The target is a CHAD domain-containing protein from a Poribacteria bacterium.

Target sequence: METIELKIKGISPDETLESCARQIIVRYFQQMISYKEGAKDGTDIEFVHDMRVASRRLRAAMDNFADCFRERPFKKYYKKIKAITRTMGAVRDLDVLIARFQREEDTLSAVEQTDIHRLIERLQHEREVARKPMLTLFAELEESDFEKEFMEFFSEREFDV

Starting minibinder sequence: SDEEEEKELKEVIKLLEKKAKKLKKKLKKIKTERQLREALDLFLEIEAESNKMIQDEEVNKILNQAEKEFAKAAKEYERRERRRRRR

Predicted starting complex, target first:
């Protein structure tokens, strides 16, 4: 992960908050997106968890800096990030529960292991159902070029100052 | 190990709390562009330190609160500067 120091580019005080807002929002968006392919794959449960945390961090920053941006397009992007967070919640809860039962399995009797296997199978089915809205949303975002549009709206312009 | 990770997390949280307290004091004193920049630099130090434990909920709470306080103070400063310039 790149930990680039944010710089104020020698612009007026009126623009310091906006420059900070843009840099932070872009960084948090890129962090969130960096987890997306792993979340789509679904074999490592940490990607959905990490992406959800990153999306909440991004939303908090967007809330704090909302006044720096034109309201209507900003709300459109905010709503999409909120939807991303929301679609991952049920998946995360099931991932945590399944992982817990998988860890406990090794300490159980043979009879208990049979019962736990059936429970895990049911939970894995519920997990795949819960993933469908998330995967649908990701597909929509990809078809609309959402990532490109988000970056274009929030990125700073390149200027010599 | 788990013990080493917990120790590192406690150290990060302790440093973040110290810097956040310092930031809060600086935010109350902003009257000049230099003071705003110093507050921004301190906030950016908090943000950088928080990235060491980016997944921790308490770390993110500290970051979010500092961010909110900075944004509010910067907005108030910019508003006062607009009024001053109108004269």

All structures and binding outcomes described here are computational predictions, and none comes from an assay.

## Position 50: serine to isoleucine

Relative to the starting design, p.Ser50Ile is predicted to strongly disfavor complex formation. Ser50, in the binder's second helix, hydrogen-bonds to target Arg57. Isoleucine has no hydroxyl to accept that bond and puts a branched hydrocarbon in its place. The mutant cannot be placed on the target with confidence, so any explanation is tentative, but the site appears to suit a small polar residue. The starting sequence remains the working design.

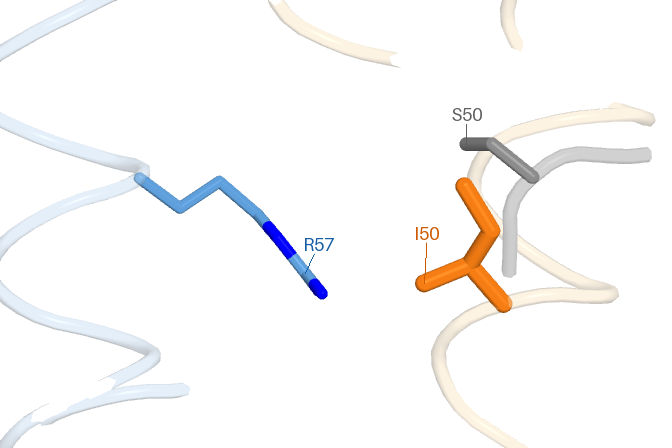
The p.Ser50Ile site with target Arg57, showing the old side chain in gray, the new one in orange and the target in blue. The close-ups each come from a single predicted structure, whose polar contacts are dashed; the description keeps to bonds found in a majority of the models.

## Position 67: glutamate to methionine

Swapped into the working design, p.Glu67Met boosts predicted binding. Glu67, in the binder's third helix, lies against target Ala61 and Phe65 and hydrogen-bonds to target Asn64. Methionine gives up the bond but packs against all of these residues. A flexible, uncharged chain probably suits this largely nonpolar patch better than a carboxylate, which is costly to strip of water.

Elsewhere, binder Leu44 meets target Ile8 and binder Glu47 bonds to target Tyr28, while binder Leu63 and Ala71 lose contact with target Arg57 and Asn64, respectively. This mutant becomes the working design.

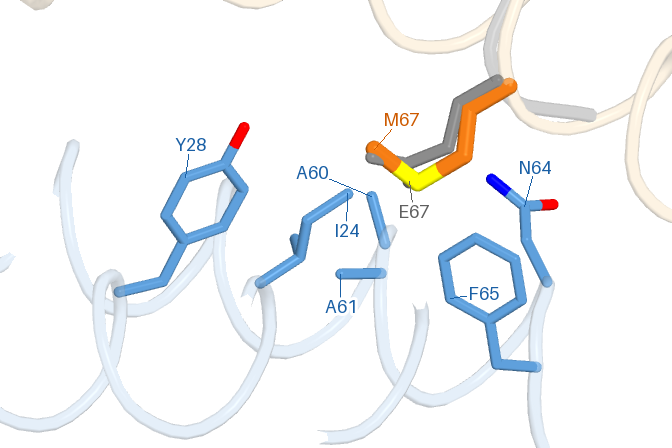
The p.Glu67Met site with target Ile24, Tyr28, Ala60, Ala61, Asn64 and Phe65.

## Position 64: asparagine to threonine

Predicted binding under p.Asn64Thr is impaired. The binder's Asn64, in helix 3, hydrogen-bonds to a target residue that happens to be Asn64 as well. Threonine only grazes that residue and target Ala60, probably because its hydroxyl has less reach than the amide. A new bond from binder Arg37 to the backbone of target Ile11 does not appear to compensate, and asparagine stays.

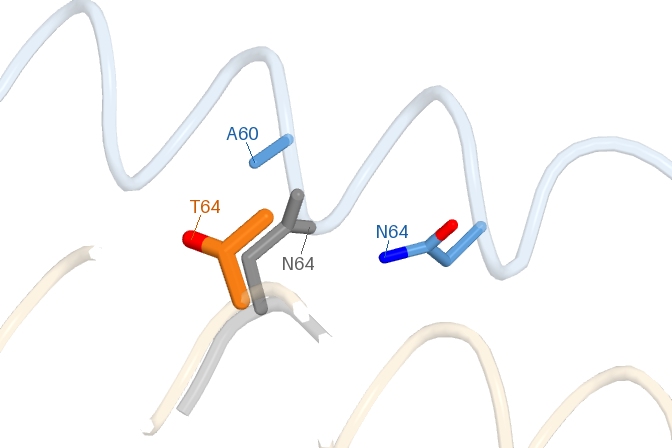
The p.Asn64Thr site with target Ala60 and Asn64.

## Position 37: arginine to glutamate

After p.Arg37Glu, the binder is expected to bind less well than the working design. Arg37, in helix 2, brushes target Ile8, Lys9 and Gly10, whereas glutamate finds no lasting partner. Binder Leu44 also loses touch with target Ile8. The shorter side chain or its reversed charge may matter, but such light contacts do not settle the cause. Arginine is kept.

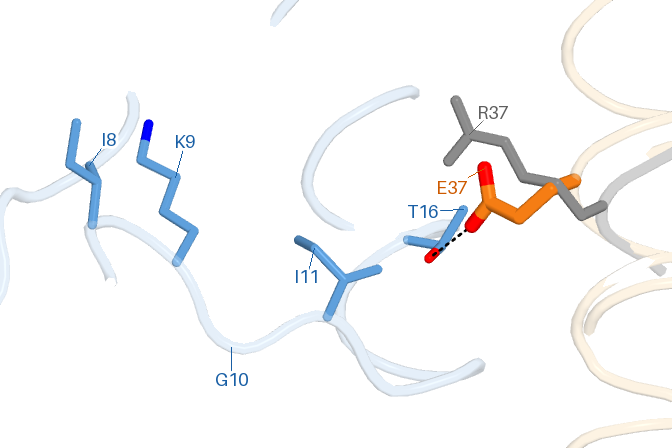
The p.Arg37Glu site with target Ile8, Lys9, Gly10, Ile11 and Thr16.

## Position 75: lysine to glutamate

In the prediction, p.Lys75Glu leaves the stability of the complex essentially unchanged. Lys75, in helix 3, forms a salt bridge with target Asp67. Glutamate brings a like charge near that aspartate, yet also rests against target Leu17. The packing may offset the repulsion, or the bridge may contribute little, as is common for charges exposed to water. The working design retains lysine.

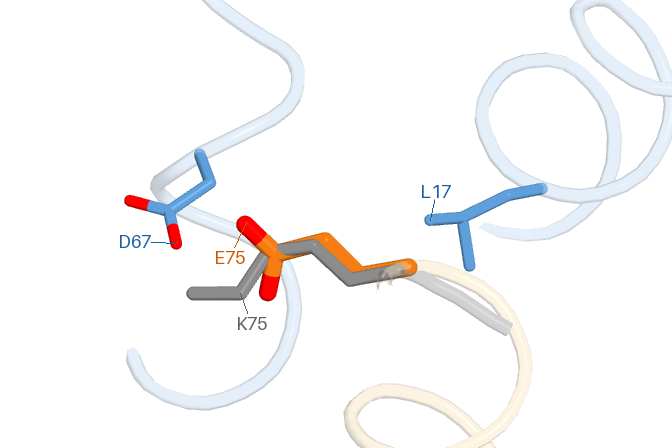
The p.Lys75Glu site with target Leu17 and Asp67.

## Position 68: lysine to arginine

Relative to the working design, p.Lys68Arg seems to leave modelled complex formation unaffected. At this helix 3 position, both long, positive side chains merely skim target Asn64, so the guanidinium group finds nothing new to hold. The contact between binder Leu44 and target Ile8 disappears without evident cost, which suggests that it matters little. The mutation is not adopted.

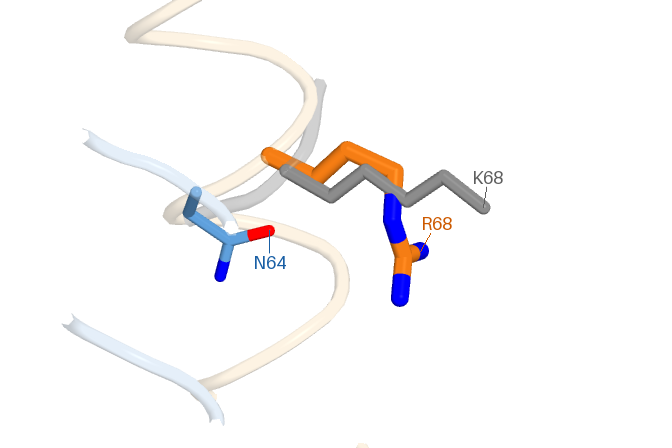
The p.Lys68Arg site with target Asn64.

## Position 36: leucine to lysine

Introduced into the working design, p.Leu36Lys severely impairs predicted binding. Leu36, in helix 2, has no persistent target contact at this stage. Lysine lies against target Glu15 and hydrogen-bonds to its backbone, and the binder shifts on the target. Binder Arg37 gains a salt bridge to Glu15, and binder Leu40 reaches target Ile24. Meanwhile, binder Glu33, Leu44 and Glu47 lose their interactions with target Pro13, Ile8 and Tyr28, respectively.

The added charge may draw the helix into a poorer placement: new polar contacts do not necessarily make a better complex. Leucine stays.

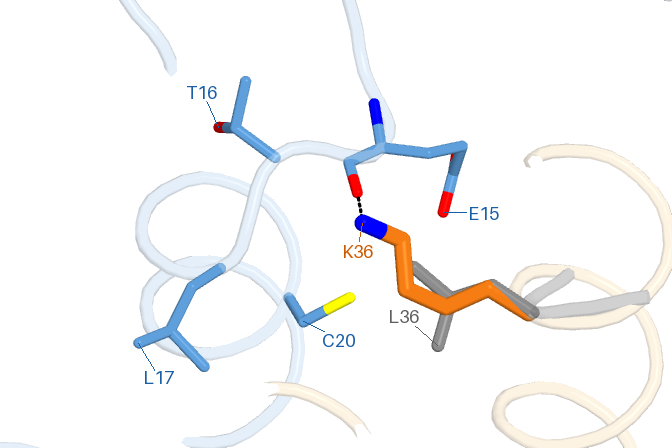
The p.Leu36Lys site with target Glu15, Thr16, Leu17 and Cys20, with the old binder laid onto the new pose.

## Position 68: lysine to glycine

Predicted binding under p.Lys68Gly is preserved. Glycine, like lysine, makes only glancing contact with target Asn64. Binder Glu78 gains a hydrogen bond to the backbone of target Asp14, and binder Leu44 again leaves target Ile8. Since both arginine and the removal of the side chain are tolerated, position 68 probably contributes little to the interface. The working design is unchanged.

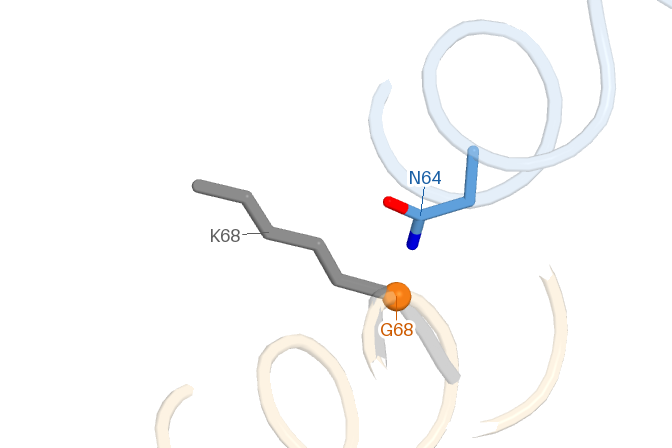
The p.Lys68Gly site with target Asn64.

## Position 40: leucine to proline

Computed binding after p.Leu40Pro is far worse than that of the working design. Leu40 sits within helix 2 and packs against target Cys20, while proline keeps no stable contact. Proline also lacks the backbone NH that a helix needs, so distortion may compound the lost packing.

Binder Asn64 and Met67 both lose their hold on target Asn64. New contacts from binder Gln55 to target Glu46 and from binder Leu63 to target Arg57 do not rescue the mutant, and leucine is retained.

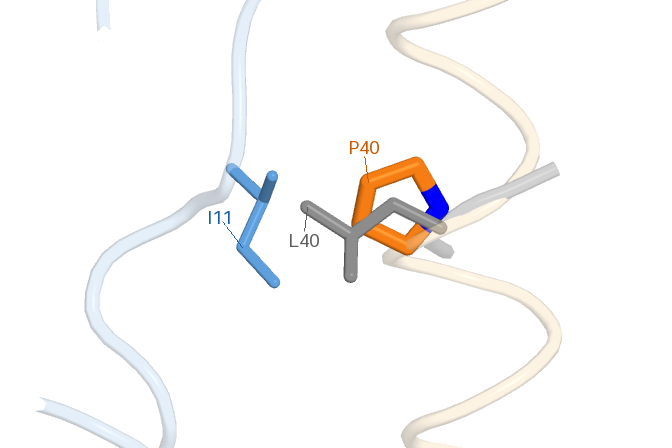
The p.Leu40Pro site with target Ile11, with the old binder laid onto the new pose.

## Position 70: phenylalanine to isoleucine

The mutation p.Phe70Ile is predicted to destabilize the complex greatly. Phe70, in helix 3, lightly touches target Leu17, and isoleucine just as lightly touches target Ile24, so direct contacts explain little.

The changes lie elsewhere. Binder Leu44 trades target Ile8 for Arg27, and binder Asn51 and Ile54 reach target Gln31 and Tyr35, respectively. Binder Glu33 leaves target Pro13, and binder Glu47 loses its bond to target Tyr28. The large ring may help seat the helices in a way that a smaller, β-branched residue cannot. Phenylalanine stays.

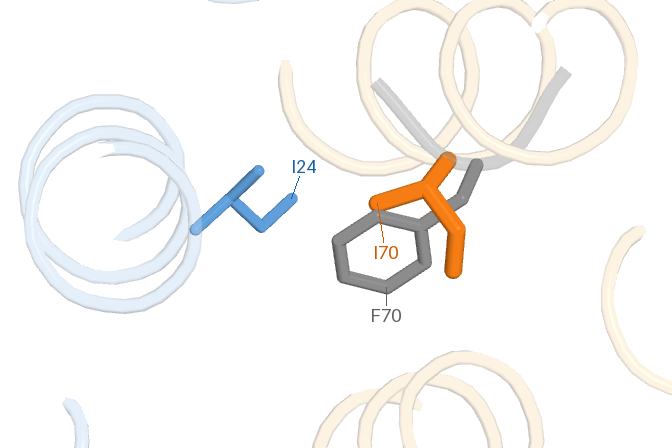
The p.Phe70Ile site with target Ile24, with the old binder laid onto the new pose.

## Position 78: glutamate to aspartate

Relative to the working design, p.Glu78Asp is predicted to favor complex formation. Glu78, in helix 3, packs against target Pro13 and Leu17. Aspartate, shorter by a methylene, keeps the Leu17 contact but sits near the like charge of target Asp14, which hardly explains a gain.

The binder also shifts. Its Leu36 now meets target Cys20, its Leu40 meets target Ile24, and its Arg37 hydrogen-bonds to target Ser19. Binder Glu33, Leu44 and Glu47 give up the same interactions as in the Lys36 mutant, so those losses alone cannot decide an outcome. The benefit plausibly comes from helix 2 settling onto a nonpolar surface. This mutant, carrying Met67 and Asp78, becomes the working design.

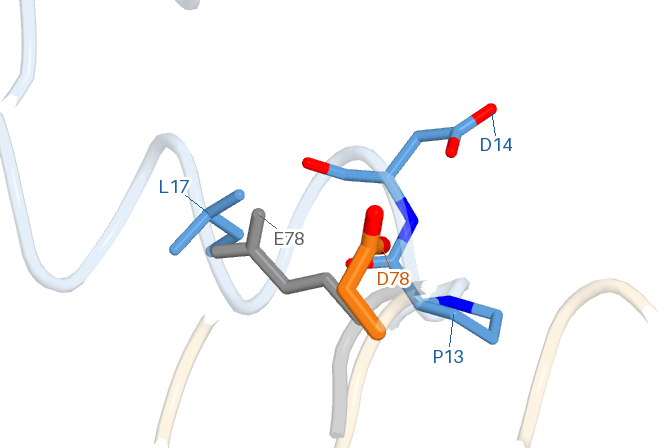
The p.Glu78Asp site with target Pro13, Asp14 and Leu17, with the old binder laid onto the new pose.

## Position 43: phenylalanine to asparagine

Swapped into the working design, p.Phe43Asn does not appreciably alter predicted binding. Phe43, in helix 2, rests on target Ile24 and Tyr28, whereas the small, polar asparagine only grazes Ile24. Binder Met67 loses target Ala61, and binder Gln55 picks up target His49. Despite its well-matched chemistry, the ring appears dispensable. With no gain from the mutation, phenylalanine remains.

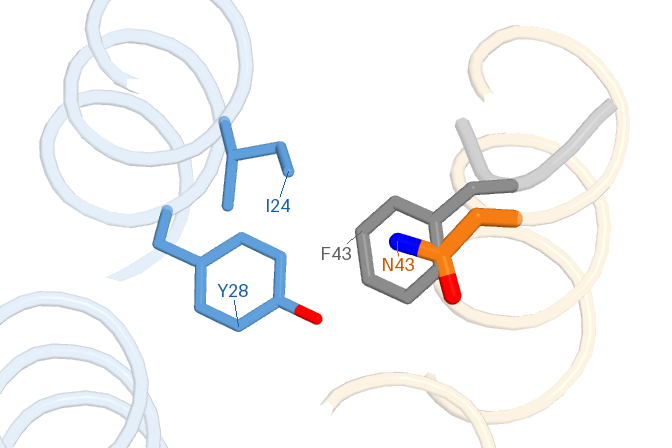
The p.Phe43Asn site with target Ile24 and Tyr28.

## Position 85: arginine to glutamine

Binding under p.Arg85Gln is expected to be maintained. Arg85, near the end of helix 3, leans on target Pro13, and glutamine does the same. Packing against a proline ring requires no positive charge, which may explain the tolerance. The mutation is not carried forward.

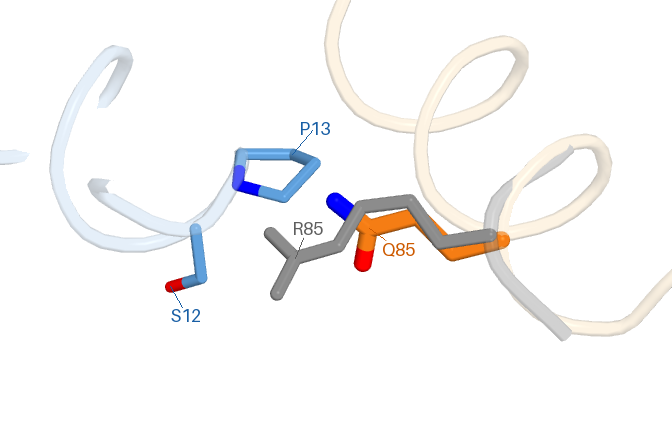
The p.Arg85Gln site with target Ser12 and Pro13.

## Position 85: arginine to aspartate

Modelled binding after p.Arg85Asp is on par with that of the working design. The short, negative side chain loses target Pro13 and finds no regular partner. Taken with the glutamine mutant, this suggests that neither the charge nor the packing at this peripheral position matters much. Arginine stays.

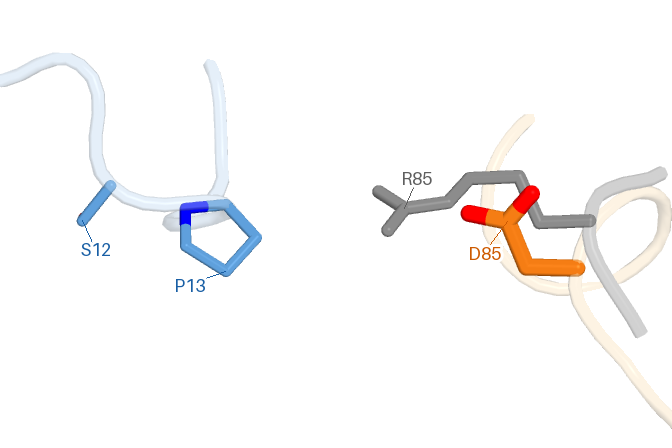
The p.Arg85Asp site with target Ser12 and Pro13.

## Position 55: glutamine to tyrosine

The mutation p.Gln55Tyr leaves the complex about as stable as before in the prediction. Gln55, in the loop between binder helices 2 and 3, hydrogen-bonds to target Glu46 and Asp50. Tyrosine loses these bonds and merely brushes Asp50. Water may satisfy these carboxylates nearly as well as the glutamine does. The working design keeps glutamine.

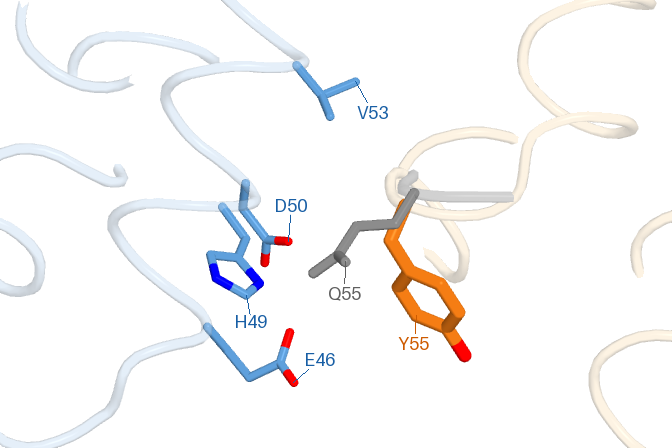
The p.Gln55Tyr site with target Glu46, His49, Asp50 and Val53.

## Position 43: phenylalanine to tryptophan

Relative to the working design, p.Phe43Trp seems to disfavor modelled complex formation. Tryptophan covers target Ile24 and Tyr28 just as phenylalanine does, but binder Asn51 no longer packs against target Gln31, and binder Ile54 loses target Ala54. Given that the smaller asparagine is tolerated, excess bulk is a plausible cause: the indole may prop the far end of helix 2 away from the target. Phenylalanine is kept.

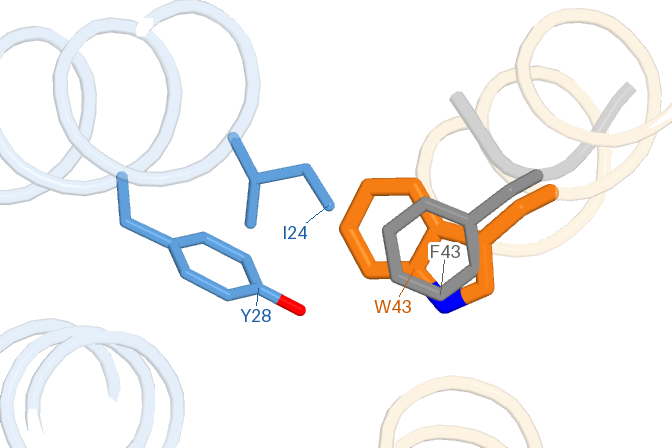
The p.Phe43Trp site with target Ile24 and Tyr28.

## Position 44: leucine to glutamate

Placed in the working design, p.Leu44Glu makes no clear difference to predicted binding. Leu44, in helix 2, lies against target Arg27. Glutamate preserves that packing and adds a salt bridge, and binder Glu47 regains its bond to target Tyr28. However, binder Arg37 loses its bond to target Ser19, and binder Leu40 and Phe43 slip off target Cys20 and Tyr28, respectively. The gains and losses may cancel, and leucine stays.

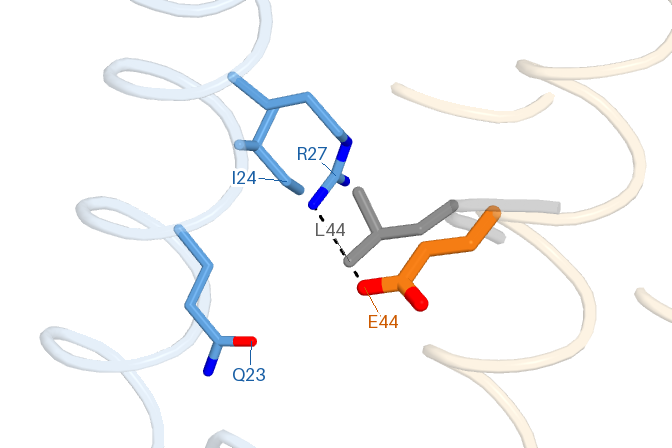
The p.Leu44Glu site with target Gln23, Ile24 and Arg27.

## What the predictions favor

The best design combines p.Glu67Met and p.Glu78Asp. Its predicted binding is far better than that of the starting design, and its interface is modelled with confidence.

Final sequence: SDEEEEKELKEVIKLLEKKAKKLKKKLKKIKTERQLREALDLFLEIEAESNKMIQDEEVNKILNQAMKEFAKAAKEYDRRERRRRRR

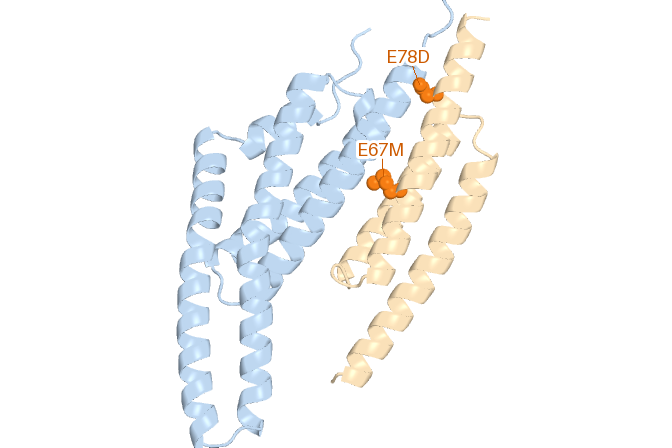
The whole final complex, with the target in pale blue, the binder in pale orange and the side chains at positions 67 and 78 as orange spheres.

The predictions favor nonpolar side chains from binder helices 2 and 3 over the target's hydrophobic surface. Binder Met67 spans target Ile24, Tyr28, Ala61 and Phe65, and is preferred to glutamate. Binder Phe70 covers target Cys20, Ile24 and Phe65, while binder Leu36 and Leu40 close in around Cys20. At position 78, beside target Leu17, aspartate is preferred to the longer glutamate, probably through its effect on the pose.

Polar residues complete the interface. The predictions favor serine at binder position 50 near target Arg57, asparagine at 64, and arginine at 37, which reaches target Ser19 in the final pose. Binder Asn51 and Asn60 also bond to target Arg57, and binder Ile54 packs among target Tyr35, Val53 and Ala54, although these positions are untested.

Binder positions 44, 55, 68, 75 and 85 tolerate the substitutions tried, and position 43 can shrink but apparently not grow. The predictions argue against lysine at 36, glutamate at 37, proline at 40, tryptophan at 43, threonine at 64, and isoleucine at 50 or 70. An extra salt bridge alone is no reason to expect tighter binding to this target.